# A minibinder on the strands of YabP

The surface covered by this binder lies mainly on two stretches of strand in YabP, a sporulation protein from Eubacteriales. One is rich in acidic side chains and carries a phenylalanine. The other alternates charged and aliphatic residues before running into a helix.

Target sequence: MVDPKITNEAKASHNLILNNRKKADMTGVTDVDNFNEDYILLHTELGYMEIRGSSLRIVKLDVENKKLSVEGEIAAIIYDDKSAKKATKGFWGK

Starting binder, 66 residues: SLKELFEEIKREVIEKFKYIDAGVSEKDIRILIRRIVRRSLEKNGYSLAILDVIVEKLLEIVKEAQ

A model of the two together, with the target as the first chain:
Amino acid sequence: MVDPKITNEAKASHNLILNNRKKADMTGVTDVDNFNEDYILLHTELGYMEIRGSSLRIVKLDVENKKLSVEGEIAAIIYDDKSAKKATKGFWGK
Amino acid sequence: SLKELFEEIKREVIEKFKYIDAGVSEKDIRILIRRIVRRSLEKNGYSLAILDVIVEKLLEIVKEAQ
Repeated sequence: MVDPKITNEAKASHNLILNNRKKADMTGVTDVDNFNEDYILLHTELGYMEIRGSSLRIVKLDVENKKLSVEGEIAAIIYDDKSAKKATKGFWGK
Repeated sequence: SLKELFEEIKREVIEKFKYIDAGVSEKDIRILIRRIVRRSLEKNGYSLAILDVIVEKLLEIVKEAQ
């Protein structure tokens, strides 16, 4: 029985390019949970992610290729590890 | 009631999609709406048999609001 281990595809599955704090281009976005002009909550291959700012808009979305582009005034980009959480409402606001 | 749930979902979809640019494709918009509707139906114990009907109704509403 042959069992080849091909485990080292070190392909980064989430990338973020932030331009002038006004545009964020992302790959590896697996879900867009909640958003308005102040924040965008989304899932990436590396965990939950939040974009905080003002005047935020989603300007490109490609669900099949897991791409998302956001424009606005970007103040913070925060990754949140959900694995050890108080699991009930920390994910998507209940 | 299902009617109340639909209005709640509609309100959520209209509000969220204010922040999506008109250049986003209909196909991607439909997929996102479908996820929102599916989650809401499951959370409230409704059958998914009506999922696609609700999705298409909401898609038309979003397209006209843009």

In the starting model, the end of the binder's first helix and the following loop lie against target F35 and form backbone hydrogen bonds with target I58. The second helix reaches from target V63 to the acidic pair D31 and D33. All structures and effects on binding described here come from computation, not from experiment. Each trial mutates the binder and is compared with the parent sequence, the best design up to that point.

## The loop and its flanking helices

Trial 1, K16L/I20V/D21L/K43S, is predicted to be harmful, and no reliable complex emerges. In the parent, binder K16 hydrogen-bonds to the backbone of target D33, I20 rests against target F35 and I58, and D21 forms a salt bridge with target R57. K43 has no stable partner. The leucines cannot make those polar side-chain contacts and valine has less reach, but the individual costs cannot be separated.

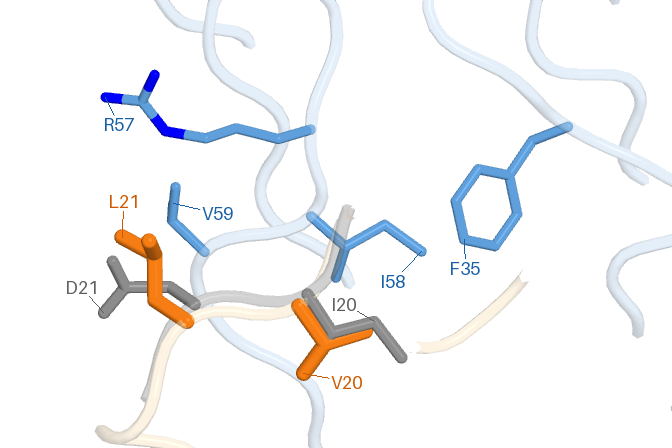
D21L and I20V near target F35, R57, I58 and V59, with old side chains in gray, new ones in orange and target residues in blue. Dashes in these pictures mark polar contacts in a single prediction; the text follows the consensus of the predictions, so the two can differ.

Trial 2, D28E, is predicted to be harmless but brings no clear gain. Either acid, on the second helix, touches target L61, D62 and V63 and hydrogen-bonds to the V63 backbone, and either sits near the like charge of D62. Binder L32 and R35 pick up contacts while K18 loses a backbone hydrogen bond. The parent sequence stays.

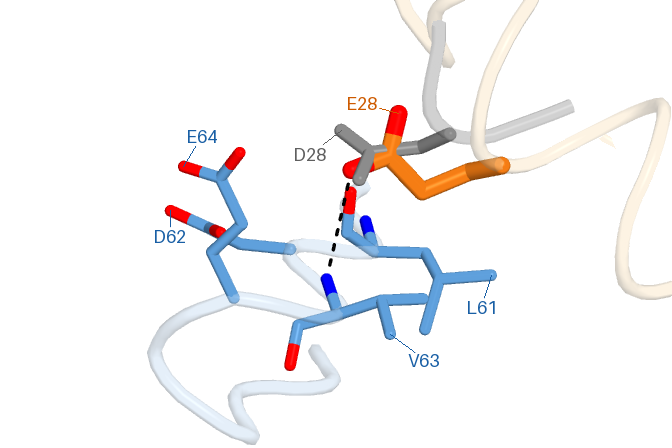
D28E beside target L61, D62, V63 and E64.

In trial 3, I20L underperforms in silico. The binder's loop isoleucine fits against target F35 and I58, whereas the leucine variant cannot be placed with confidence. The two residues are isomers of similar hydrophobicity, so shape is the likely issue: branching at the beta carbon may suit the site or help hold the loop's conformation.

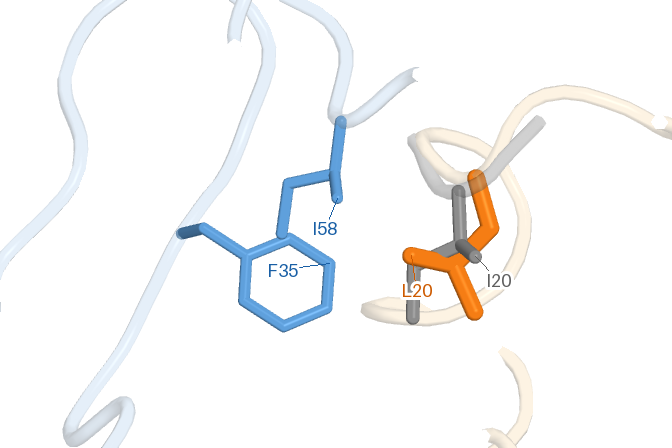
I20L next to target F35 and I58.

Trial 4, K18R, has an essentially neutral predicted effect and is not kept. Binder K18, late in the first helix, hydrogen-bonds to target R57 through its backbone, while arginine only grazes that residue. Binder V24 and D28 also lose contact with target K60 and D62. The lysine side chain itself seems to contribute little.

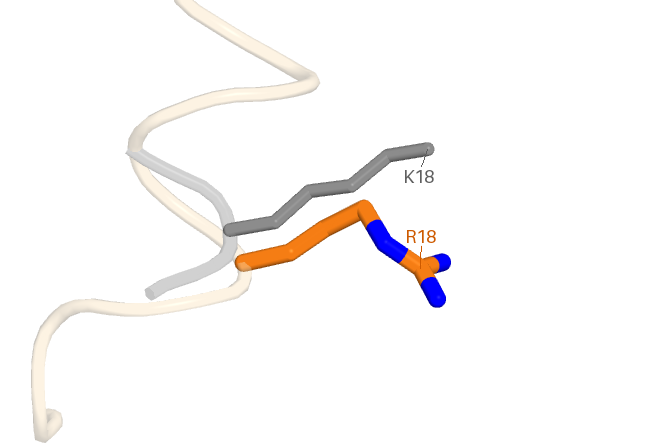
K18R, with no target residue close enough to be drawn.

For trial 5, K16R/Y19K/D21Q/I31L, the predicted effect is negative, with no dependable binding geometry. Binder Y19, which lies across target F35, N36 and E37, trades its ring for a flexible charged chain, and Q21 lacks the charge to pair with target R57. The more conservative mutations alter binder K16, by target F35, and I31, by target V63. Any of them could contribute.

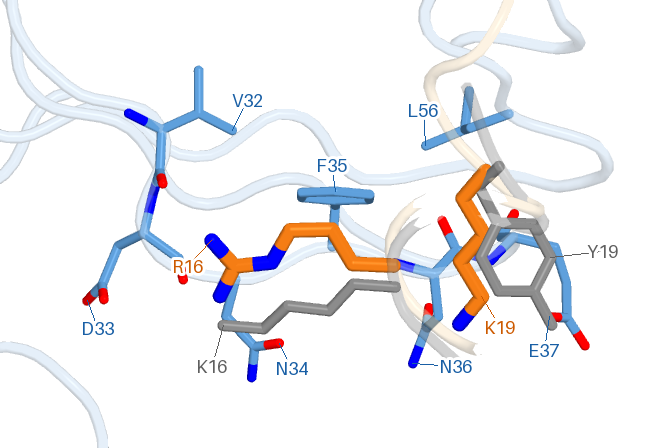
Y19K and K16R, with the variant laid onto the earlier design's pose, near target D33, N34, F35, N36 and E37.

Trial 6 makes D21R alone, and it is predicted to be harmful. The loop aspartate pairs with target R57, touches V59 and shares a backbone hydrogen bond with I58. With arginine, the docking becomes uncertain. Replacing an attractive charge with a repulsive one beside target R57 plausibly unsettles the backbone pairing as well.

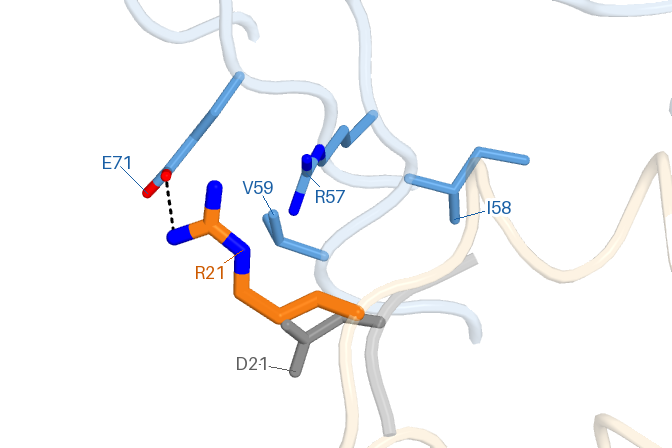
D21R near target R57, I58, V59 and E71.

## Around target F35

Trial 7, K16D/D28I/I31K/L32A, underperforms in silico and yields no trustworthy complex. Binder K16 and L32 both touch target F35 in the parent, while D28 and I31 meet target V63. The variant puts an acid near target D33, removes the carboxylate at 28, brings a charge to a hydrophobic contact and cuts the leucine back to a methyl group. Each is a possible liability, but none is isolated.

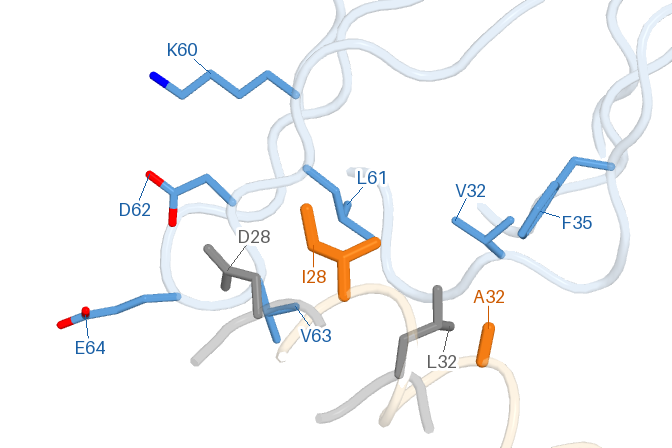
D28I and L32A among target V32, F35, L61, D62 and V63.

The predicted effect of trial 8, F17W/Y19W/I20K/R35P, is negative, and the binder's placement is unresolved. In the parent, binder F17 just brushes target F35, Y19 and I20 lean on it, and R35 hydrogen-bonds to the backbone of target T30. Larger rings may crowd the site, lysine is a poor match for the nonpolar contacts at 20, and proline could disrupt the second helix.

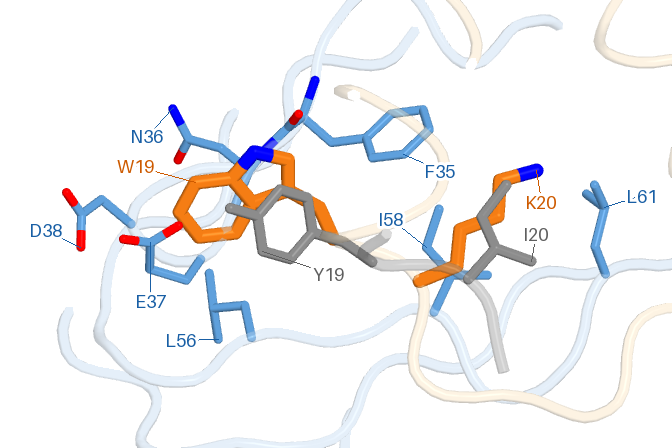
Y19W and I20K, with the variant laid onto the earlier design's pose, near target F35, N36, E37 and I58.

Trial 9, Y19L, is predicted to be helpful. Leucine keeps the tyrosine's contacts with target F35, N36 and E37, along with the backbone hydrogen bond to I58, so the ring and hydroxyl appear dispensable. Binder K16 gains a hydrogen bond to the target F35 backbone, and L32 and R35 now touch target V32 and D31, respectively. The smaller side chain may let the binder settle more closely. Y19L enters the parent sequence.

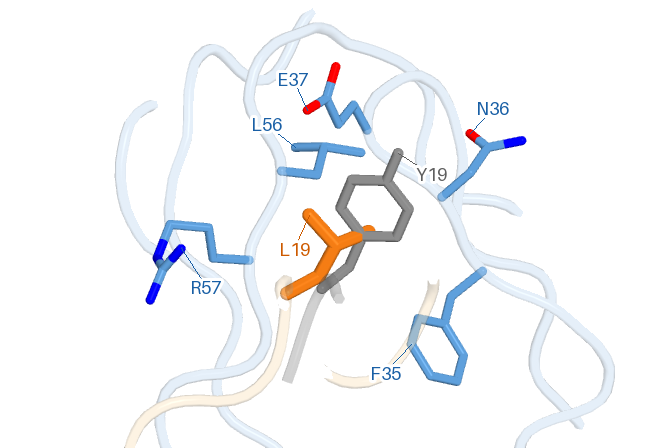
Y19L against target F35, N36 and E37.

## The face of the second helix

Trial 10, D28S/R35S/R39K/E42R, underperforms by a wide margin in silico, leaving no credible docked model. In the parent, binder D28 hydrogen-bonds to the target V63 backbone and R35 forms a salt bridge with target D31. R39 only skims the target's acidic pair, and E42 has no lasting contact. The short serines may give up anchors at separate points along the helix, though the other mutations cannot be cleared.

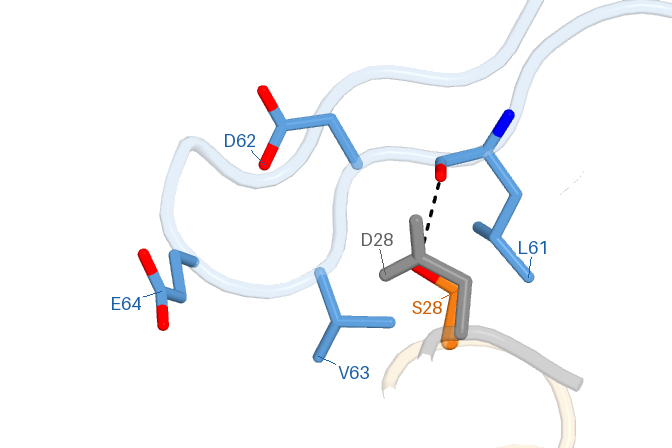
D28S beside target L61, D62, V63 and E64.

With I31W, trial 11 outperforms the parent in silico. Isoleucine at this binder position touches only target V63, whereas tryptophan also spreads over target D31 and V32. Binder R39 gains contact with target D33 too. The broad indole probably helps by covering surface that isoleucine cannot reach, and it is carried forward.

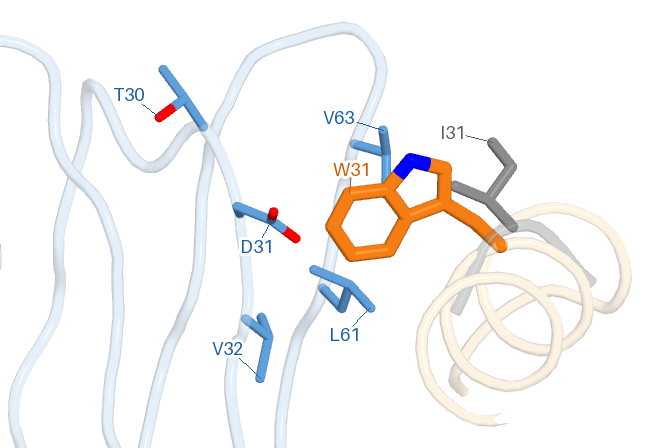
I31W near target D31, V32, L61 and V63.

Trial 12, R38I, has a positive predicted effect and also joins the parent sequence. Neither arginine nor isoleucine at this position on the binder's second helix makes a persistent contact with the target, so the contacts do not explain the gain.

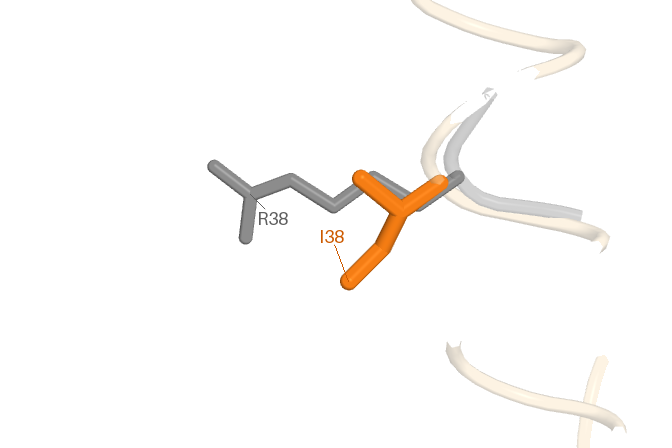
R38I, with no target residue near enough to be drawn.

## The acidic strand and its neighbors

In trial 13, R39M is predicted to be strongly harmful. In the current parent, binder R39 forms salt bridges with target D31 and D33 and hydrogen-bonds to the backbone of target V32 and D33. Methionine still touches D33 but makes none of the polar interactions. It removes both charge and hydrogen-bond donors, so this trial cannot say which matters more.

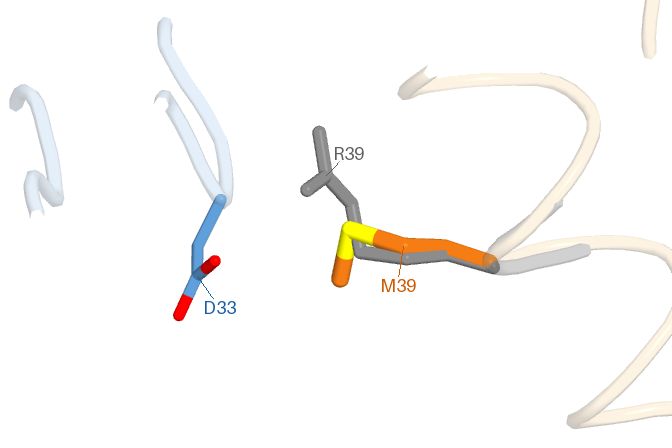
R39M at target D33, with the old binder laid onto the new pose.

Trial 14, L19F/D21E/K27A/R39N, has a large negative predicted effect, and no convincing complex forms in the model. It returns a ring to binder position 19, near target N36 and E37, and lengthens the loop acid beside target I58 and V59. It also removes the salt bridges from binder K27 to target E64 and from binder R39 to the acidic pair. The loss cannot be assigned to any one mutation.

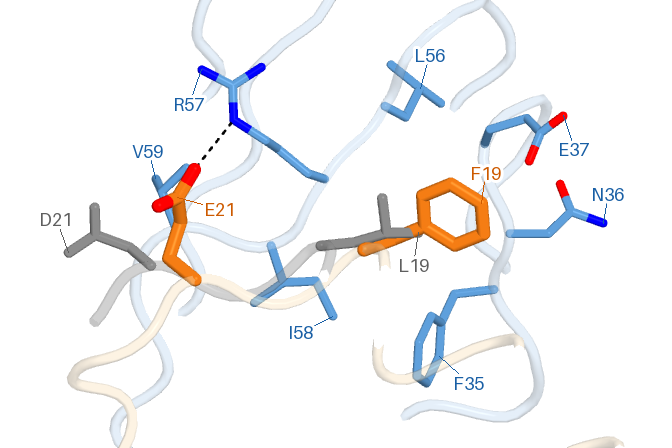
L19F and D21E near target F35, N36, E37, R57, I58 and V59.

W31H, in trial 15, underperforms in silico. Histidine keeps the contact with target V63 and hydrogen-bonds to target D31, but gives up the tryptophan's packing against D31 and V32. Binder D28 loses its packing with target V63, while F17 gains some with target F35. The new hydrogen bond apparently does not repay the lost nonpolar surface.

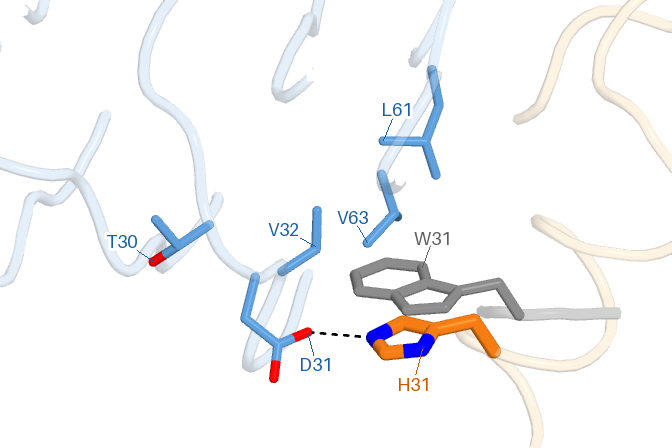
W31H near target D31, V32, L61 and V63.

Trial 16, D28E/I29V/W31V/R39N, is predicted to be helpful. Binder V31 leaves target D31 and V32 but keeps V63 and meets target W92. N39 gives up the arginine's salt bridges yet retains a hydrogen bond to the target D33 backbone. E28 holds the aspartate's contacts and adds packing with target D62, while position 29 has no regular target contact before or after. Elsewhere, binder L19 gains target F35, L32 gains target I58 and R35 gains target D33, although the K27 salt bridge to target E64 disappears. The whole set is carried forward, with no single mutation credited. Evidently neither a large residue at 31 nor a charge at 39 is essential in this context.

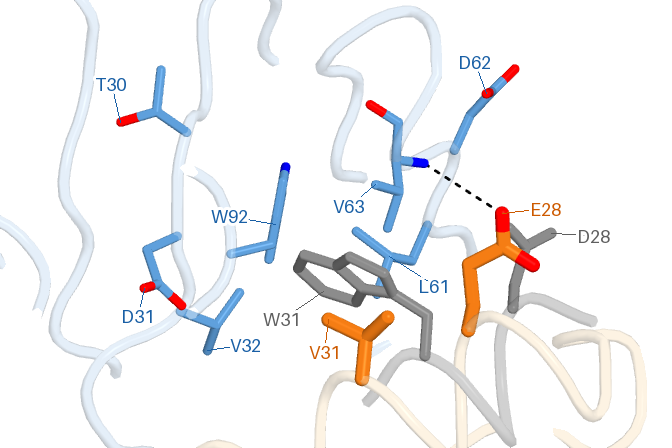
D28E and W31V among target D31, V32, L61, D62, V63 and W92.

Trial 17, N39A, falls far below the parent in silico. Alanine loses the hydrogen bond to the target D33 backbone and makes no stable contact in its place, and binder V31 loses target W92. Taken with R39M, this suggests that position 39 needs a side-chain hydrogen-bond donor, which arginine and asparagine both supply.

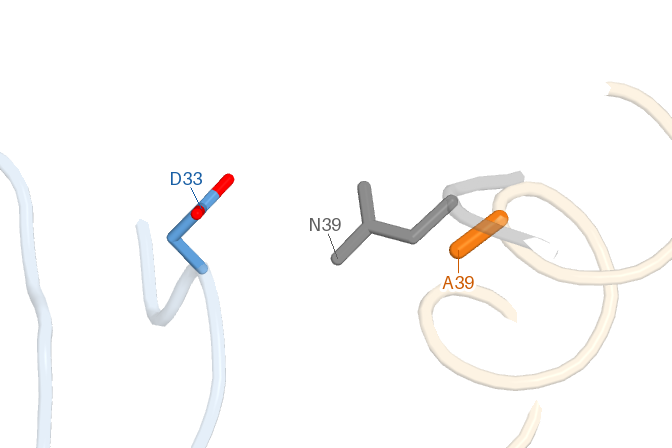
N39A opposite target D33.

## The whole interface

The best design is the one from trial 16, which differs from the start by Y19L/D28E/I29V/I31V/R38I/R39N. It far outperforms the starting binder in silico, and its interface is modelled with confidence.

Final sequence: SLKELFEEIKREVIEKFKLIDAGVSEKEVRVLIRRIVINSLEKNGYSLAILDVIVEKLLEIVKEAQ

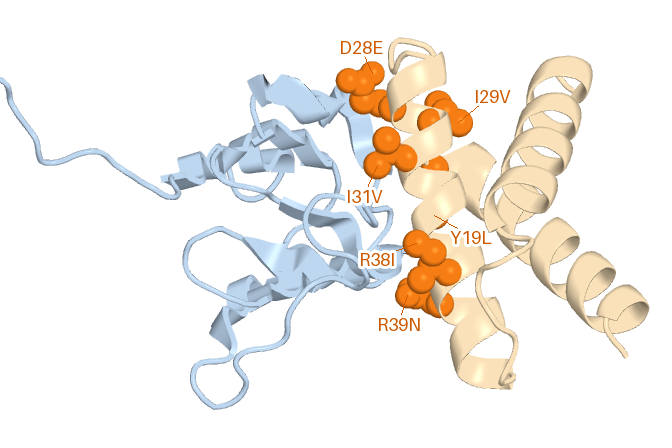
The final complex, with the target in pale blue, the binder in pale orange and side chains that differ from the start as orange spheres.

The predictions favor a hydrophobic cluster around target F35, supplied by binder L19, I20, L32 and I36, with K16 hydrogen-bonding alongside. Leucine is preferred to tyrosine at 19, and isoleucine to leucine at 20. Binder residues 19 and 21 pair their backbones with target I58, and aspartate at 21 complements target R57, where an arginine is best avoided.

On the second helix, the models accept either acid at 28, hydrogen-bonded to the target V63 backbone. They favor a nonpolar residue at 31 over histidine: tryptophan helps on its own, and valine works in the final combination, against target V63 and W92. Binder R35 pairs with target D31, though it is never mutated alone, and isoleucine is preferred to arginine at 38 for reasons the contacts leave open. Finally, the predictions favor a hydrogen-bond donor at 39 that reaches the backbone of target D33, and they strongly disfavor methionine or alanine there.